Side-chain changes in a minibinder directed at a Sphingomonas STAS/SEC14 domain-containing protein

Target sequence: MFSFVYDNNAHILRISVEGLWAPEDVPALAAALGSAARRASAIRDDFDVIVESLDFPLQADDVADALSDIMRVGMALTTGHAAVVVGSLANREQAERTLAHPHLRVFMSMEEAQRWLAEAGAARRGAGVR

Starting binder sequence: MEKEEIIRKMEELYREMLRRFGPDFSDFLEFLFPLFLRRIKESNDAKKIIKYYNAMKKFKEDVTQ

Folding the sequences together gives this model.
């Protein structure tokens, strides 16, 4: 199961994923990502992404590889940053192994992820710290 | 609706979208359409085939506003 919600105040595309997936679930996610990313880019082309996967168990390697491909192609749809929030150390290891990108980081806390996205956004705009 | 006709309609959707969008979105489309088309071509379940086609139609509607 997945959902997409755009935060108009923070310009963050929030993606929630949960449950054990089969390869057949991957095309639906990819299409939803493309639709959501295009809408977000129309508002601001440097939108950030946060993936909430606290209830997303360790996936089989073929699903994990497909999600990695989707994330790689999806990161090309924005100049912003992506934070992936995982619920276990095992999921952190899998995500860090499979979701490598210079603008993507893996976290175990939604609060830390949101803080990092705010800091990365400020650095991109050249505003720096207060 | 026959499987072969759904495949033709999917390919027409794909070509229309490639014409409509610039290069910054076309790489994503070239990634996305094979995912759906492969599932349709491999399936003999009419309900799944129609589900994939309708998902792609919705996608086109969502992105072409």
């Amino acid at each position: 199961m997945f959902s997409f919600v755009y935060d108009n105040n923070a310009h963050i595309l929030r993606i929630s994923v949960e449950g054990l997936w089969a390869p057949e679930d991957v095309p639906a996610l990819a299409a939803a990502l493309g639709s959501a990313a295009r809408r977000a880019s129309a508002i601001r082309d440097d939108f950030d992404v946060i993936v909430e996967s606290l209830d997303f168990p360790l996936q089989a390697d073929d699903v994990a590889d497909a999600l990695s491909d989707i994330m790689r192609v999806g990161m090309a749809l924005t100049t912003g940053h992506a934070a992936v929030v995982v619920g276990s150390l095992a999921n952190r290891e899998q995500a860090e192994r499979t979701l490598a990108h210079p603008h993507l980081r893996v976290f175990m806390s939604m609060e830390e992820a949101q803080r990092w996205l705010a800091e990365a956004g400020a650095a991109r705009r050249g505003a720096g710290v207060r | 609706m026959e499987k072969e006709e759904i495949i033709r309609k999917m390919e027409e959707l794909y070509r229309e979208m490639l014409r409509r969008f610039g290069p910054d979105f076309s790489d994503f489309l070239e990634f996305l359409f094979p995912l759906f088309l492969r599932r349709i071509k491999e399936s003999n379940d009419a309900k799944k085939i129609i589900k994939y086609y309708n998902a792609m139609k919705k996608f086109k509607e969502d992105v072409t506003q």

The target is a STAS/SEC14 domain-containing protein from Sphingomonas, or one domain of it. The site is helical and largely nonpolar, with target P27, A30, A31 and G34 on one side and I70, V73 and L77 on the other, bordered by the charged E24, R38 and D69. The 65-residue binder covers it mainly with its second and third helices. All structures and changes in binding described here are computed, and none is measured. Each mutant is made from the best design so far, called the reference, and compared with it. Changes are always to the binder.

Mutant 1. The short version for F25M, F31L and D62S: far worse predicted binding. In the reference, binder helix 2 sets F25 against target R38 and L77, and F31 against target D69, I70 and V73, while binder D62 in helix 3 only grazes the target. The mutant cannot be placed with confidence. Losing aromatic surface may be the cause, but the three changes cannot be separated.

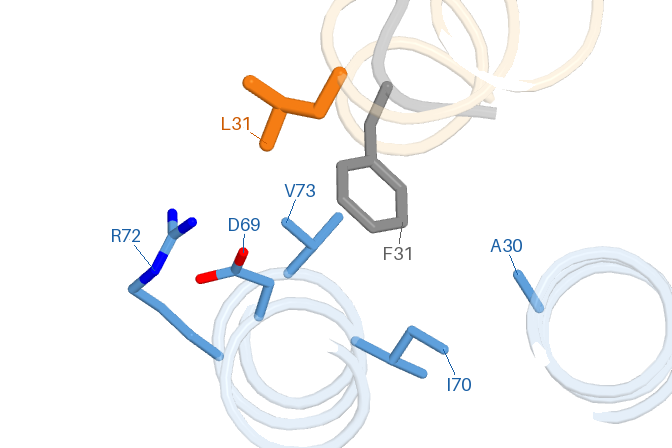
F31L overlaid on the reference pose near target D69, I70 and V73, with the old side chain gray, the new one orange and target residues blue. In every panel, a dashed line is a polar contact in that particular model; some don't hold up in repeat predictions, and the text doesn't count them.

Mutant 2. If the binder carries F25Q, Y52H and D62W, it is predicted to bind much less strongly. A polar amide replaces the ring lying on target R38 and L77. In helix 3, a smaller ring replaces the tyrosine near target E24, and a bulky indole appears near target S35 and R39. No reliable pose emerges, and any of the three could be responsible.

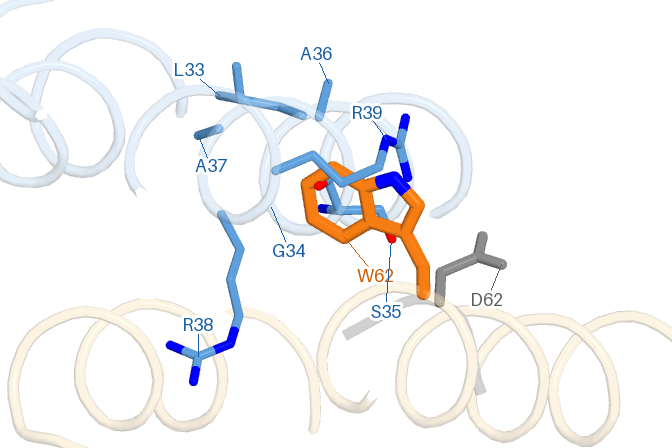
D62W overlaid on the reference pose near target S35, R38 and R39.

Mutant 3. Next to the reference, the Y52Q mutant is predicted to bind far worse. Binder Y52 makes only glancing contact with target E24, yet with glutamine the binding mode becomes uncertain. The contacts do not explain so large an effect.

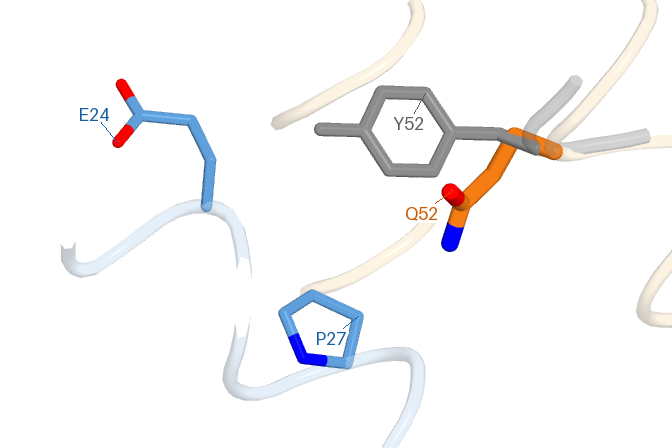
Y52Q overlaid on the reference pose beside target E24 and P27.

Mutant 4. In short, R39Q is predicted to improve binding. Binder R39, in helix 2, lies against target P23 and E24 and forms a salt bridge with the latter. Glutamine keeps only the packing on E24, and binder F59 also loses contact with target S35. These losses do not account for the gain, though a neutral amide may be cheaper to remove from water than a charged group. R39Q is carried forward.

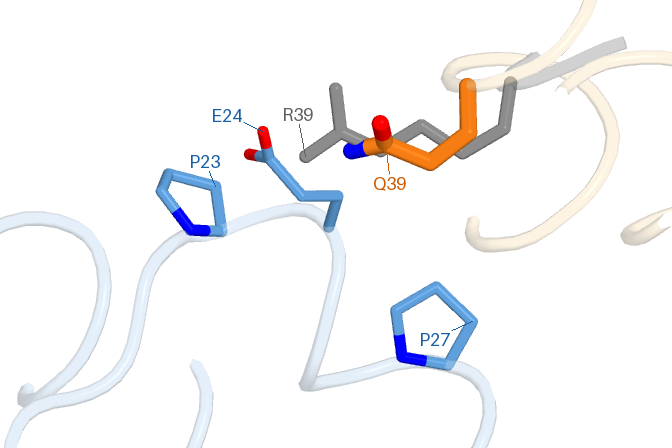
R39Q beside target P23, E24 and P27.

Mutant 5. With K48Y, the binder is expected to bind much less strongly. Binder K48, in helix 3, forms a salt bridge with target E24 that tyrosine cannot make, and the mutant has no dependable pose. With binder position 39 now neutral, this lysine may be the main positive partner for that glutamate.

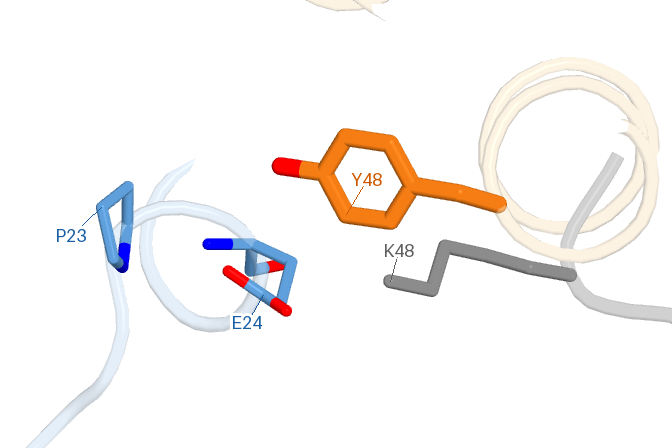
K48Y beside target P23 and E24.

Mutant 6. Compared with the reference, the mutant with F25I, F36L and Y52R is computed to bind far worse. It removes the rings of binder F25, on target R38 and L77, and of binder F36, which reaches from helix 2 to target P27 and A31. It also removes Y52, which now hydrogen-bonds to the backbone of target E24. Its placement is unresolved, and no single change can be blamed.

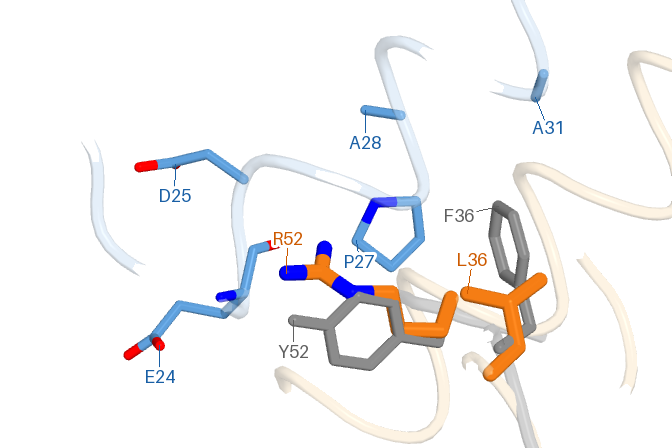
Y52R and F36L overlaid on the reference pose near target E24, P27 and A31.

Mutant 7. The brief result for F25L: far worse expected binding. Leucine keeps the position hydrophobic, yet no convincing complex is modelled. The phenyl ring probably supplies the reach and flat face needed to cover both target L77 and the long side chain of target R38. This sensitivity could also contribute to mutants 1, 2 and 6.

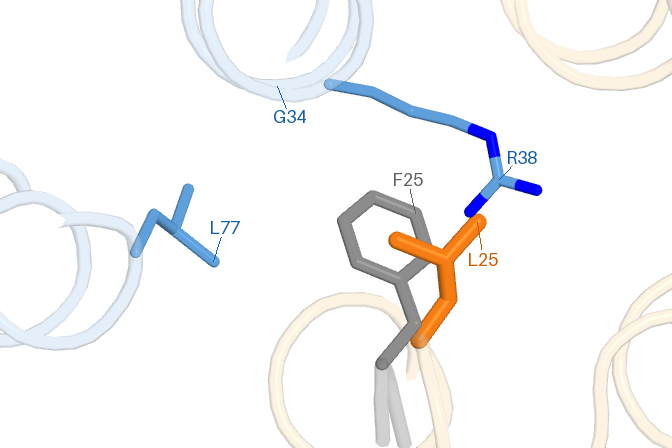
F25L among target G34, R38 and L77.

Mutant 8. If F28L is introduced, predicted binding is much weaker. Binder F28, in helix 2, spans target G34, V73 and L77, whereas the leucine mutant cannot be positioned reliably. Glycine leaves a hollow on a helix surface, and leucine may be too small to fill it while also reaching the opposite side of the site.

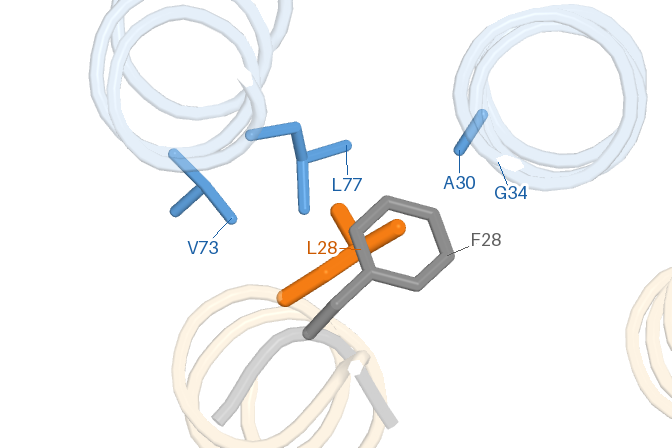
F28L among target A30, G34, V73 and L77.

Mutant 9. Against the reference, the mutant with L32V, L35I and Y52A is predicted to bind far worse. In helix 2, binder L32 rests on target A30 and A31, and binder L35 on target P27. Both become β-branched residues, which suit helices less well, and alanine cannot make the tyrosine's hydrogen bond to target E24. The pose is uncertain, as is each change's share of the loss.

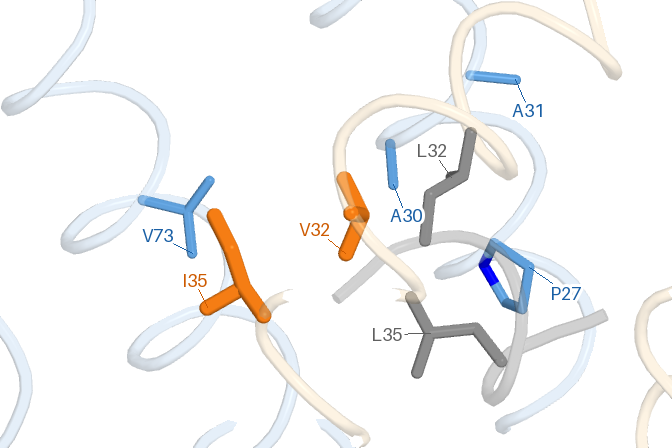
L32V and L35I near target P27, A30, A31 and V73.

Mutant 10. Put briefly, L32I is predicted to worsen binding. Leucine touches target A30 and A31, but isoleucine retains only A30. Since the two are isomers, shape appears to matter, with leucine's more distant branch better placed to cover both alanines.

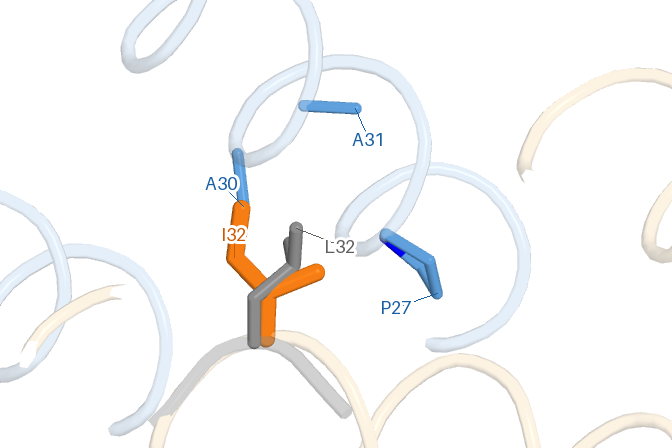
L32I beside target P27, A30 and A31.

Mutant 11. If the binder receives D24A, F31L and K41E, all in helix 2, it is predicted to bind more strongly. Binder L31 keeps the phenylalanine's contacts with target D69, I70 and V73. Binder A24 brushes target A76 and L77, where aspartate had no lasting contact, and position 41 has none before or after. Binder F28 gains target A30, L33 and G74, perhaps because a smaller neighbour lets it settle deeper. No change is isolated, and all three are carried forward.

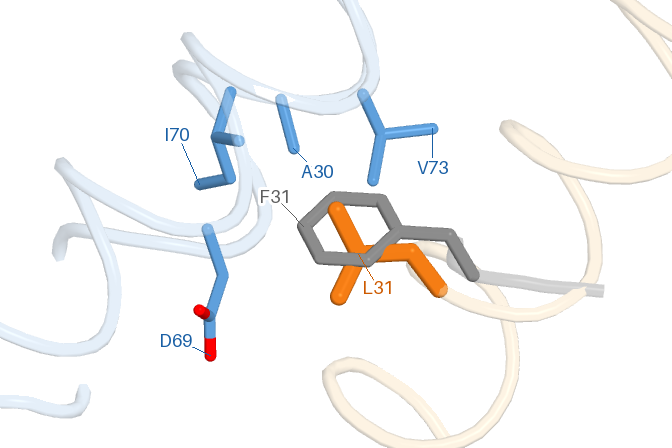
F31L among target A30, D69, I70 and V73.

Mutant 12. Next to the new reference, the Y52Q mutant is modelled to bind worse. Binder Y52 here hydrogen-bonds to the backbone of target E24 and lies against target P27. Glutamine loses the bond and hardly reaches the proline, which plausibly explains the decline in this background.

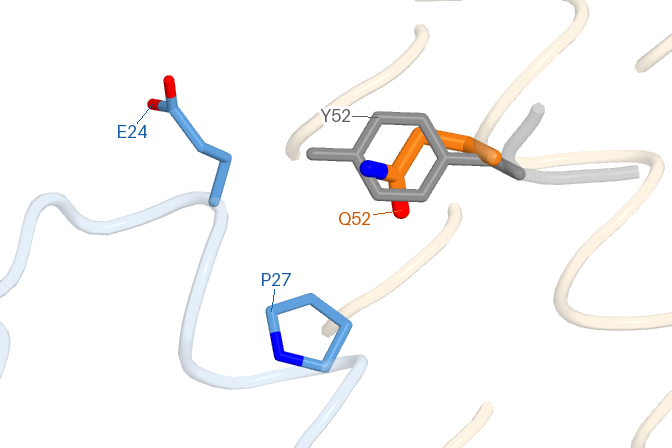
Y52Q beside target E24 and P27.

Mutant 13. The short version for L35F, F36K and Y52I: far worse computed binding. All three original side chains touch target P27, with binder L35 also meeting target V26 and I70, and binder F36 meeting target A31. The mutant has no trustworthy pose. Crowding at position 35, a charge on a nonpolar patch and loss of the tyrosine's hydrogen bond are all possible causes.

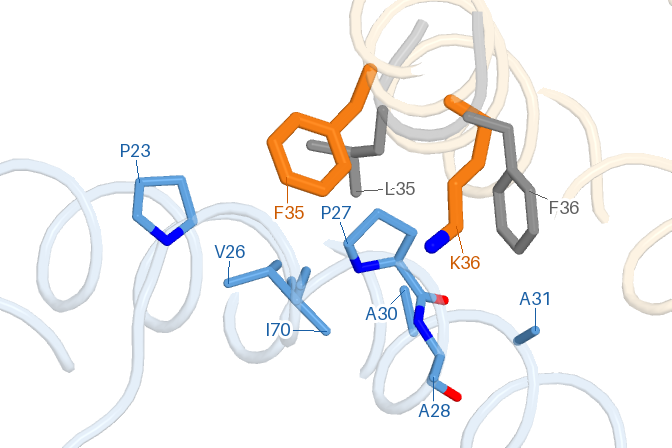
L35F and F36K overlaid on the reference pose near target V26, P27, A31 and I70.

Mutant 14. With F59R, the binder is expected to bind much less strongly. Binder F59, in helix 3, covers target A31 and G34, and the arginine mutant cannot be placed with confidence. These small residues offer a flat surface but no compensating charge, so they probably suit a guanidinium group poorly.

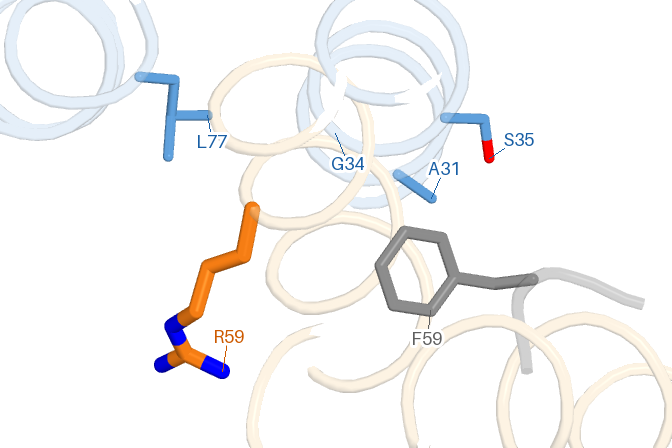
F59R overlaid on the reference pose near target A31, G34 and S35.

Mutant 15. Relative to the reference, the P23G mutant is predicted to bind better. Binder position 23, in the loop before helix 2, makes no persistent target contact as either residue, but the adjacent binder A24 now settles against target A76. A more flexible loop may let the start of the helix approach more closely. P23G is carried forward.

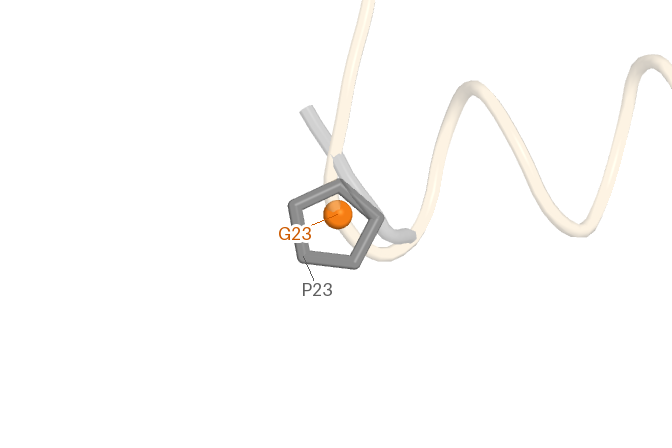
P23G, with no target residue near enough to be drawn.

Mutant 16. In brief, A55I is expected to give better binding. Alanine at this helix 3 position has no steady contact with the target, whereas isoleucine reaches target A28. The longer side chain probably helps by burying more nonpolar surface. A55I is carried forward.

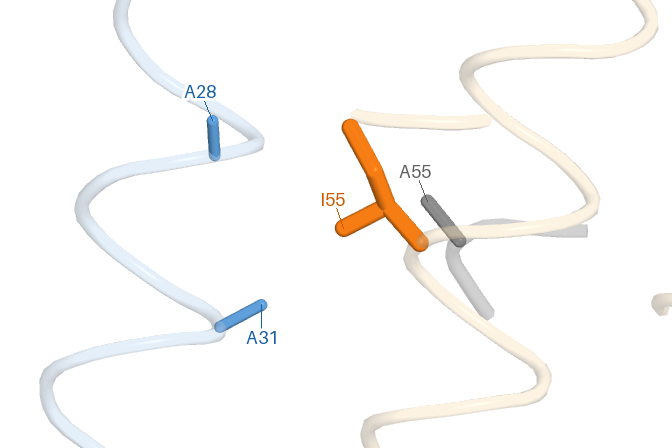
A55I beside target A28 and A31.

Mutant 17. If F59M is introduced, the binder is predicted to bind about as strongly. Phenylalanine covers target A31, G34 and S35, methionine keeps only A31, and binder L35 loses target V26. However, binder D62 gains packing and a hydrogen bond with target S35, and a salt bridge with target R39. These effects may cancel, and the reference keeps F59.

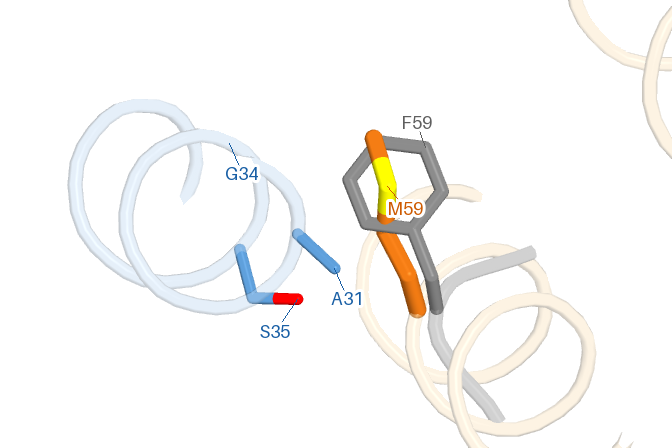
F59M beside target A31, G34 and S35.

Mutant 18. Next to the reference, the Y52Q mutant is computed to bind about equally well. Glutamine gives up target P27 but, unlike in mutant 12, keeps the hydrogen bond to the backbone of target E24. Binder Q39 adds its own bond to that backbone and a contact with target P23, which may offset the missing ring. The reference keeps Y52.

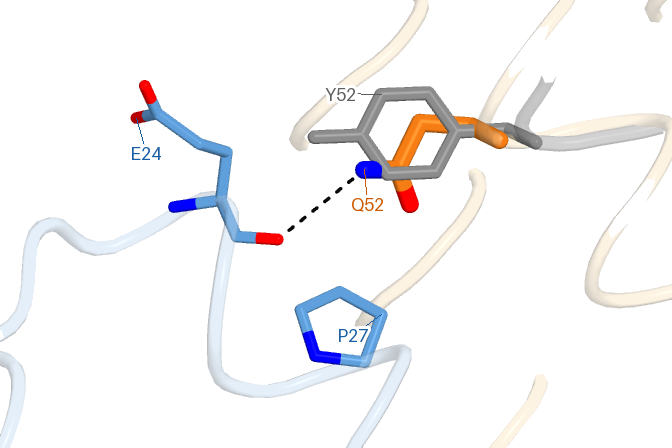
Y52Q with target E24 and P27.

The best design overall is mutant 16, which carries P23G, D24A, F31L, R39Q, K41E and A55I. Its interface is modelled with confidence, and it is predicted to bind far better than the starting binder.

Final binder sequence: MEKEEIIRKMEELYREMLRRFGGAFSDFLELLFPLFLRQIEESNDAKKIIKYYNIMKKFKEDVTQ

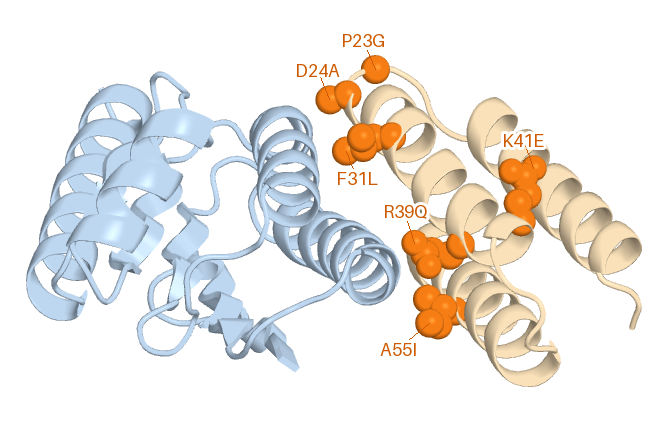
The whole final complex, with the target pale blue, the binder pale orange and the side chains that differ from the start as orange spheres.

For this target, the predictions favor a hydrophobic helix face with phenylalanine at binder positions 25 and 28, covering target G34, R38, V73 and L77. Leucine is preferred to isoleucine at binder position 32 and is sufficient at 31, at least alongside D24A and K41E. Binder L35 and F36 flank target P27, although neither is tested alone. Helix 3 extends the nonpolar surface, with isoleucine at binder position 55 over target A28 and phenylalanine or methionine at 59 over target A31.

Around target E24, the predictions favor lysine at binder position 48 and glutamine over arginine at 39. Tyrosine is the safer choice at binder position 52, since glutamine matches it only in the final background. At the other end of helix 2, glycine is preferred to proline at binder position 23. The changes to avoid are leucine in place of the rings at 25 or 28, β-branching at 32, tyrosine in place of the charge at 48, and arginine at 59.